The target was an ABM domain-containing protein: MILIVVKFNVLPQFQDSWPSITRAFTADTRNEEGNLWFEWSRSIDRDDEYVLVEAFRDTHAGETHVASDHFRQGLESIRPTLAETPLIIHTEVASSQWSHMAELAVNHEPTH

The starting design was a 78-residue minibinder: VSAEIERMIRFLRRELRRPRRRMRRLEARRQQTPAGSPEADRLARLYERAERRARRLSNRLFDYLLRRAMEEVEAANQ

Structure prediction before any mutation:
């Protein structure tokens, strides 16, 4: 599995419209057979920062993604909205499965 | 698109074949070995070594795939 995390710092005028600006890119990426996740979050520490967490089944799936028309179009839509060059970390990981964090197990069994 | 980038992509794909094949063989042997045995521990260490090599090569390969995609975008915009 190829795990990718990207930090986007967005100009003030585009920060609230980010979901709309990225909607087509998000939808088209999630339609790729090899896409496992493509999830946006907004930083609670920096009002201008969106974090993308994405995963692809393997290197071929990652290649398909970066070679796609919607990747190119997504970058073109995003480029004018940025305050700075995005930061990226990517790595191959052996597991593609989420597991429960036992230290924070949640029990909703009511006592009344 | 740069001929060097295409050569590096082909090279890294070839280099990935051996450590990935080794991982598959080691995993199959681990499944047939009693858990907690000295042989199971040895196979786990060998698997981790092959996995680290595959990960380093895969990360470099994805860097070159991104570079190729960016060159194609730049060429299309000219």
């Amino acid at each position: 599995m190829i795990l990718i995390v990207v930090k986007f710092n967005v100009l003030p005028q585009f920060q609230d419209s980010w979901p709309s600006i990225t909607r087509a890119f998000t939808a088209d990426t999630r339609n790729e057979e090899g896409n496992l996740w493509f999830e946006w979050s907004r930083s609670i520490d920096r009002d201008d920062e969106y974090v993308l967490v994405e995963a692809f089944r393997d290197t071929h799936a990652g290649e398909t993604h970066v070679a796609s028309d919607h990747f190119r179009q997504g970058l073109e839509s995003i480029r004018p909205t940025l305050a700075e060059t995005p930061l990226i970390i990517h790595t191959e990981v052996a597991s593609s499965q989420w597991s429960h964090m036992a230290e924070l197990a949640v029990n909703h069994e009511p006592t009344h | 698109v740069s001929a060097e980038i295409e050569r590096m992509i082909r090279f890294l794909r070839r280099e990935l074949r051996r450590p990935r094949r080794r991982m598959r063989r080691l995993e199959a042997r681990r499944q047939q070995t009693p858990a907690g045995s000295p042989e199971a521990d040895r196979l786990a260490r060998l698997y981790e070594r092959a996995e680290r090599r595959a990960r380093r090569l895969s990360n470099r390969l994805f860097d070159y795939l991104l570079r190729r995609a960016m060159e194609e975008v730049e060429a299309a915009n000219q």

All structures and outcomes here were computed, not measured.

The first step applied R55K/L65G/V73P to the starting design, the initial reference. All three sat in the binder's second helix, resting against the target's E92, E63 and R72, respectively. Think of this trio as a large downgrade to predicted binding. The variant could not be placed reliably on the target. Glycine and proline may have destabilized the helix, though no substitution could be blamed individually.

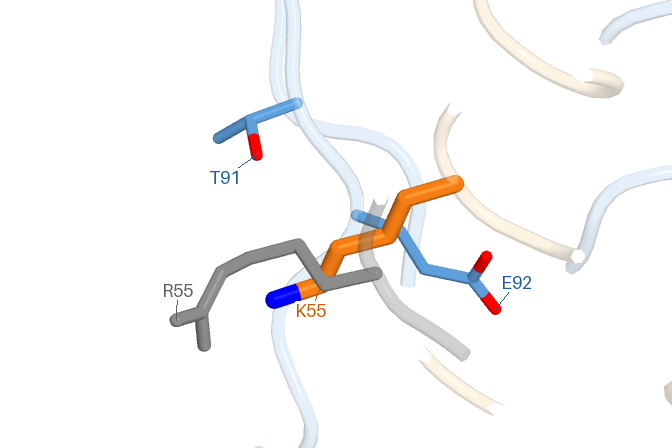
R55K, with the old side chain in gray, the new one in orange, and target residues T91 and E92 in blue. Throughout, dashed lines are the polar contacts of just the one model drawn; the text goes by what most predictions agree on, which may be fewer bonds.

Next came R13K in the first helix, where the arginine formed a salt bridge with the target's E63. With lysine installed, the design was predicted to be a better binder, and it became the reference. K13 made the same salt bridge, so the contacts did not explain the gain.

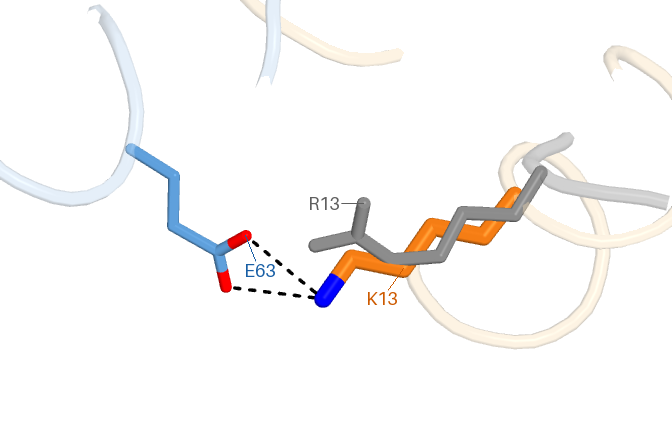
R13K beside target residue E63.

R55L replaced an arginine that, in this reference, only grazed the target's T91 and E92. In the modeled complex, the variant bound less favorably. Leucine settled against E92, but the binder's N59 lost its hydrogen bond and packing with T91, suggesting that arginine had helped support that neighboring contact.

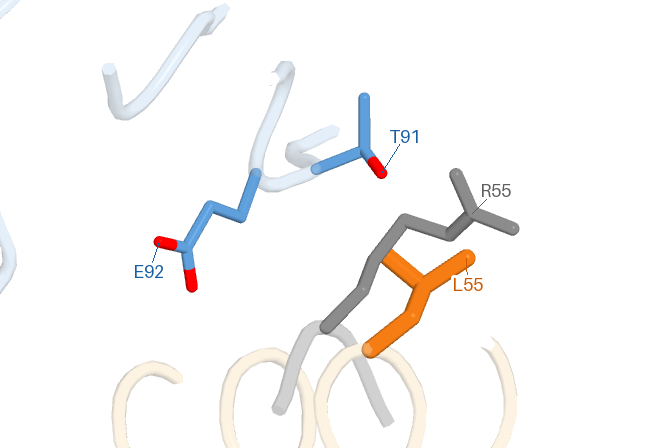
R55L with target residues T91 and E92.

Near the end of the second helix, N77Q lengthened a side chain that just brushed the target's E76. Modeling suggested that the binder kept about the same affinity, and the reference stood. Glutamine reached the target's E76 and R79, probably too lightly to matter.

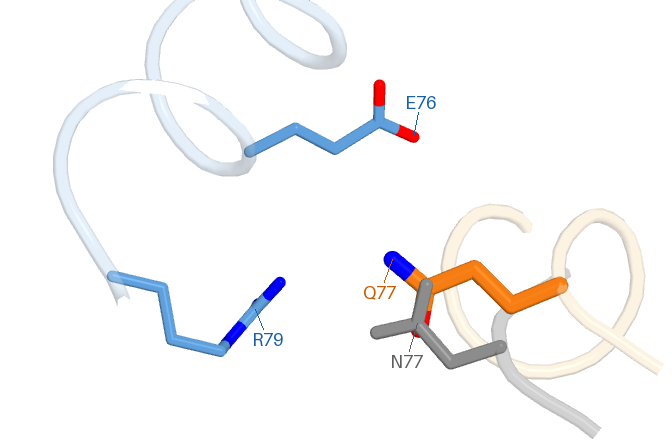
N77Q near target residues E76 and R79.

R68Y changed a second-helix arginine that also formed a salt bridge with the target's E63. By the predictions, it appeared to compromise binding. Tyrosine found no lasting contact, and removing a positive charge near the acidic E63 may have been the cost.

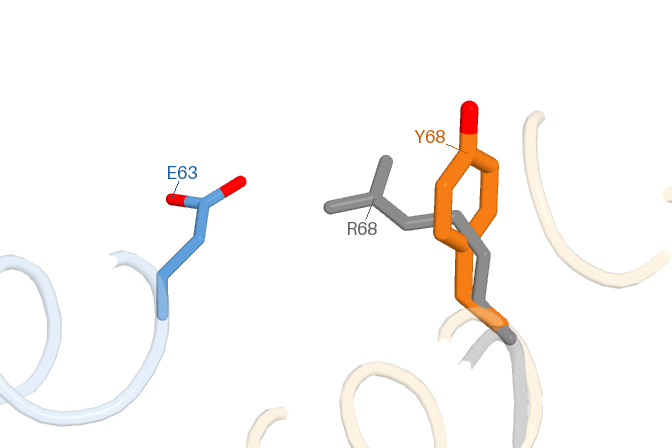
R68Y with target residue E63.

R55A cut the arginine skimming the target's T91 and E92 down to a methyl group. This one amounted to a large downgrade in computed binding. Alanine scarcely met E92, and the binder's N59 again lost its hydrogen bond to T91. As with leucine, support for N59 seemed to be missing, now with little packing to compensate.

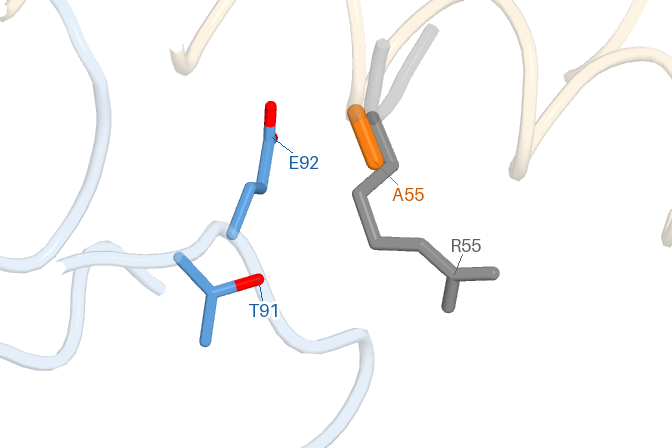
R55A beside target residues T91 and E92.

The next step, L65F, put an aromatic ring where leucine lay against the target's E63. With it in place, the design was expected to bind better, and it became the reference, carrying K13 along. Phenylalanine packed against the target's T59, E63 and V66, its broad face probably covering more of that helix than leucine could.

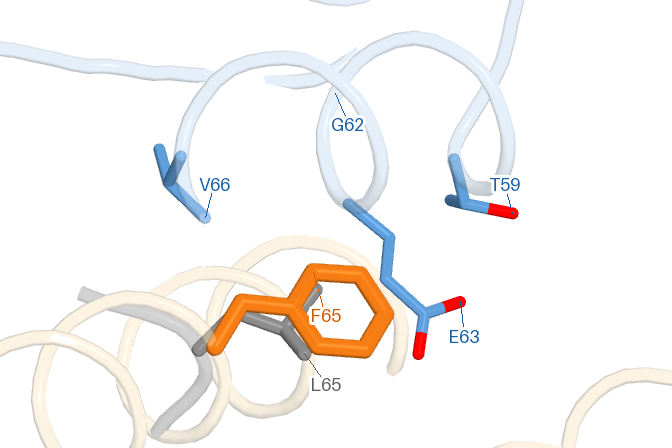
L65F with target residues T59, G62, E63 and V66.

N77R added a charge where asparagine now had no consistent contact with the target. In models of the complex, the variant bound about as favorably as the reference and was not kept. The arginine sat near the target's R79, a pairing of like charges that brought no evident net penalty.

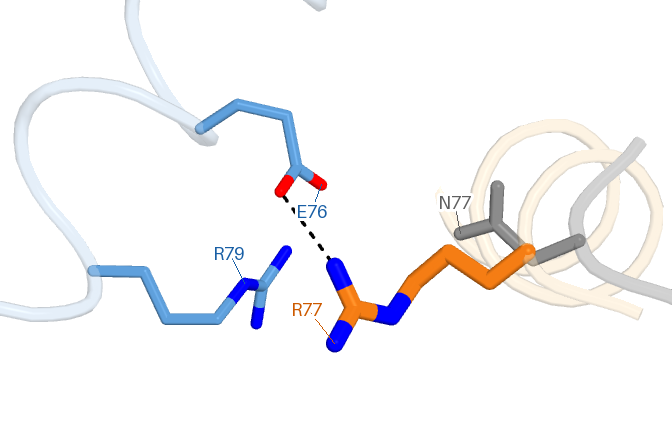
N77R near target residues E76 and R79.

R55N/N59F/D63F altered three binder residues facing a target strand. R55 had leaned on the target's E92, N59 had hydrogen-bonded to its T91 and E92 backbone, and D63 to its H90. Modeling suggested a severe loss of affinity, with no dependable bound arrangement. Phenylalanine side chains cannot supply those hydrogen bonds, a plausible cause, although the three effects could not be separated.

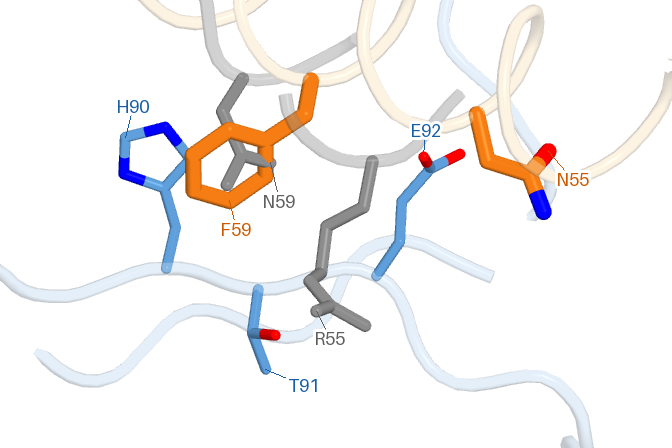
N59F and R55N with target residues H90, T91 and E92.

S58M enlarged a second-helix serine that nestled against the target's E92 and hydrogen-bonded to it. According to the calculations, binding suffered badly. Methionine touched the target's I2, T59 and E92, but the hydrogen bond was gone. Extra nonpolar contact apparently could not replace a small, well-placed hydroxyl.

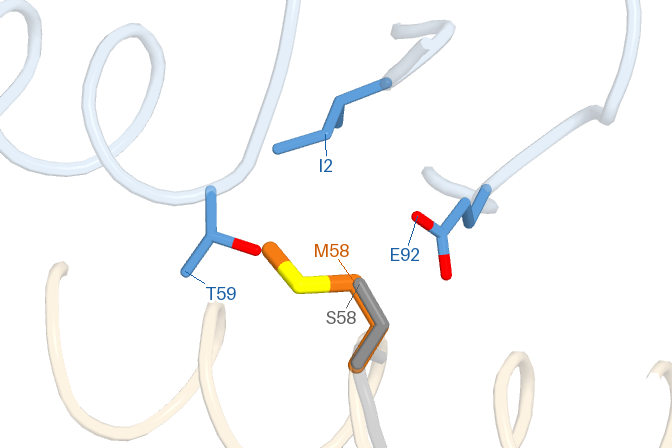
S58M among target residues I2, T59 and E92.

In the first helix, E6L replaced a glutamate with no stable target contact. Think of it as roughly neutral for predicted binding, leaving the reference unchanged. Leucine also stayed off the target, and new packing between the binder's R68 and the target's E63 brought no clear benefit.

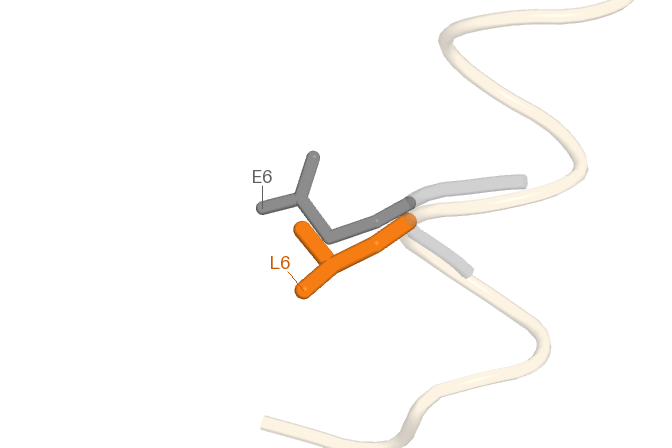
E6L, with no target residue close enough to draw.

K13P exchanged the lysine paired with the target's E63. With proline installed, the design was predicted to be an inferior binder. P13 held no contact with the target, so the lost salt bridge probably mattered, perhaps along with proline's tendency to disrupt helices.

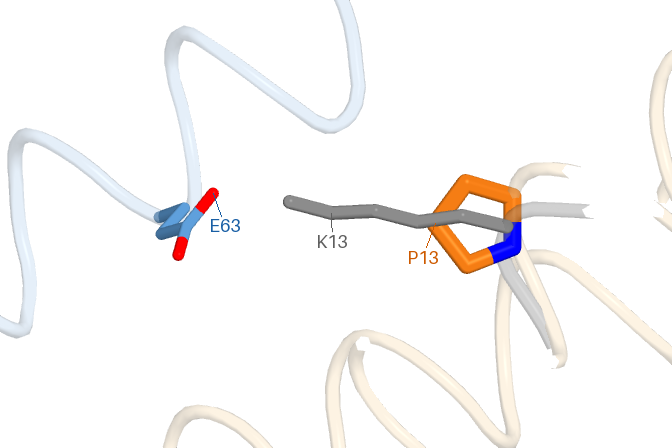
K13P with target residue E63.

F65Y added a hydroxyl to the ring lying across the target's T59, E63 and V66. In the computed complex, this variant bound far less favorably than the reference. Tyrosine still met T59 and E63, even gaining a hydrogen bond to the latter, but lost V66. The new bond may not have repaid the lost hydrophobic contact and the cost of drawing a hydroxyl out of water.

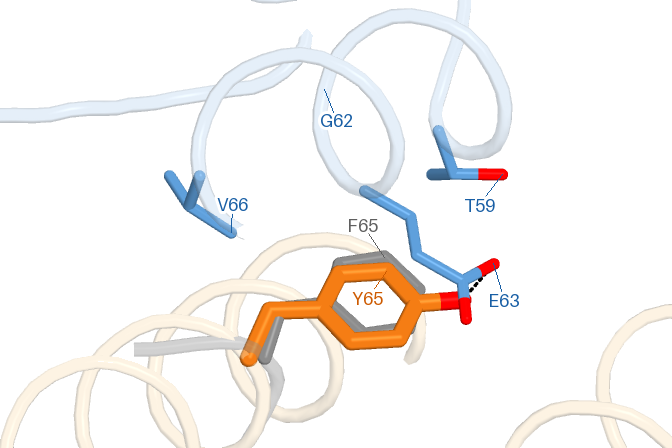
F65Y with target residues T59, G62, E63 and V66.

S58L returned to the serine hydrogen-bonded to the target's E92. Modeling indicated a steep drop in affinity. Leucine pressed against the target's I2, T91 and E92, and the binder shifted. Its N59 traded the target's T91 for hydrogen bonds to H90, while its R20 gained the packing on E92 that its R55 lost. As with methionine, bulk without a hydroxyl seemed a poor fit.

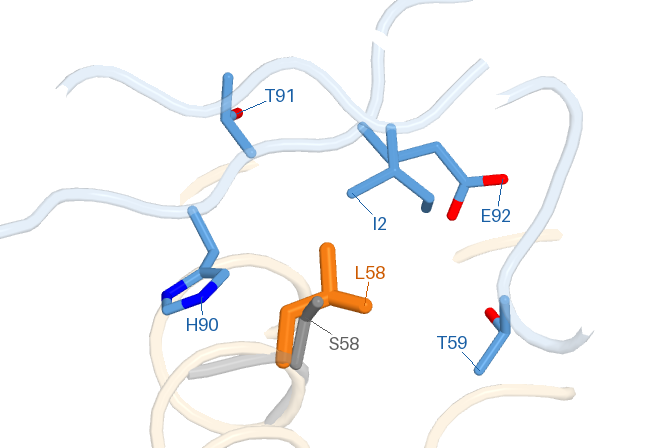
S58L, with the old binder overlaid on the new pose, and target residues I2, T59, H90, T91 and E92.

K13R/S58R/L61H changed binder residues that contacted the target's E63, E92 and T59, respectively. By the predictions, the combination appeared to compromise binding severely, and no trustworthy placement emerged. Crowding at binder position 58 would fit the earlier steps, but this one did not isolate it.

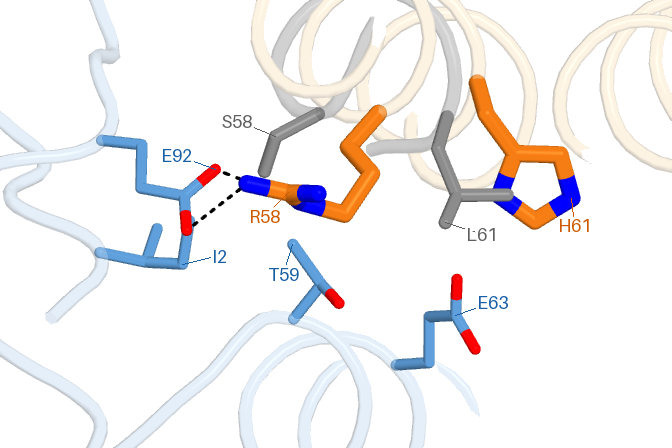
S58R and L61H with target residues I2, T59, E63 and E92.

R68K swapped the arginine bridging to the target's E63 for another positive residue. It counted as about neutral for predicted binding, and R68 stayed. Lysine, like tyrosine, made no persistent contact, so its better showing suggested that nearby positive charge mattered more than the salt bridge itself.

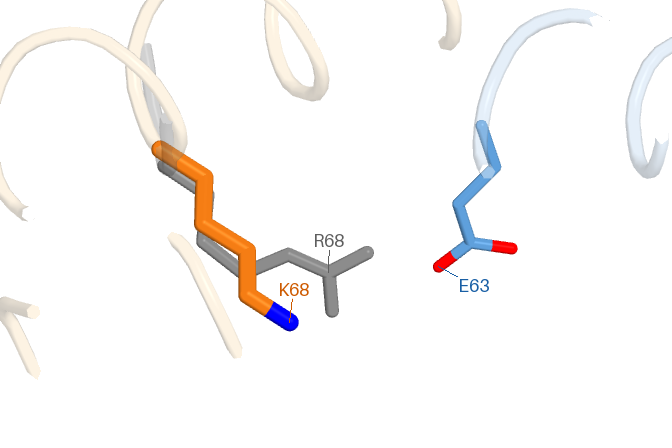
R68K beside target residue E63.

R67L/V73M/N77R reworked the later turns of the second helix, where V73 rested on the target's R72 and the other two had no regular target partner. With these installed, the design was predicted to be a superior binder, and it became the reference. M73 spread across the target's R72, L75 and E76, and R77 formed a salt bridge with E76 while remaining near the target's R79. L67 stayed off the interface, and the binder's F65 lost touch with the target's T59. Methionine's reach was a plausible contributor, since N77R alone had been neutral, but the gain belonged to the group.

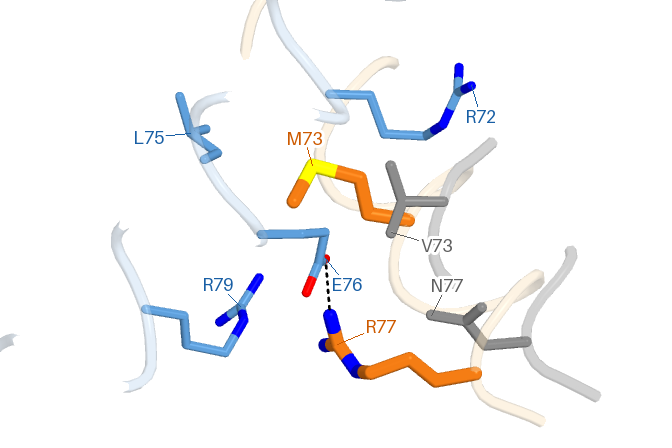
V73M and N77R with target residues R72, L75, E76 and R79.

That design, carrying R13K/L65F/R67L/V73M/N77R, was the best overall, with a confidently modeled interface and far better predicted binding than the start: VSAEIERMIRFLKRELRRPRRRMRRLEARRQQTPAGSPEADRLARLYERAERRARRLSNRLFDYFLLRAMEEMEAARQ

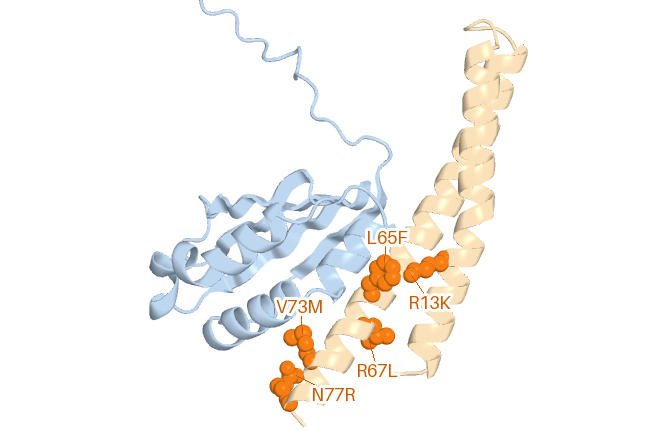
The whole final complex, with the target in pale blue, the binder in pale orange, and side chains that differ from the start as orange spheres.

Along the target's H90–E92 strand, the predictions favored polar partners on the binder: a small serine at 58, hydrogen bonds from N59 and D63, and arginine at 55, with R20 bridging to E92. Beside these they favored hydrophobic cover, particularly phenylalanine at binder position 65 against the target's E63 and V66. The binder's L61, F62 and L66 also packed in this region, F62 reaching the target's I2 and I4, though none was tested alone.

Near the target's E63, the models preferred positive binder residues, with lysine at 13 and either arginine or lysine at 68. Methionine at 73 and arginine at 77, facing the target's R72–E76 stretch, were favored as a set with L67. The predictions argued against bulk at binder position 58, tyrosine at 65 or 68, leucine or alanine at 55, proline within the helices, and combinations that stripped away the hydrogen bonds to the target's strand.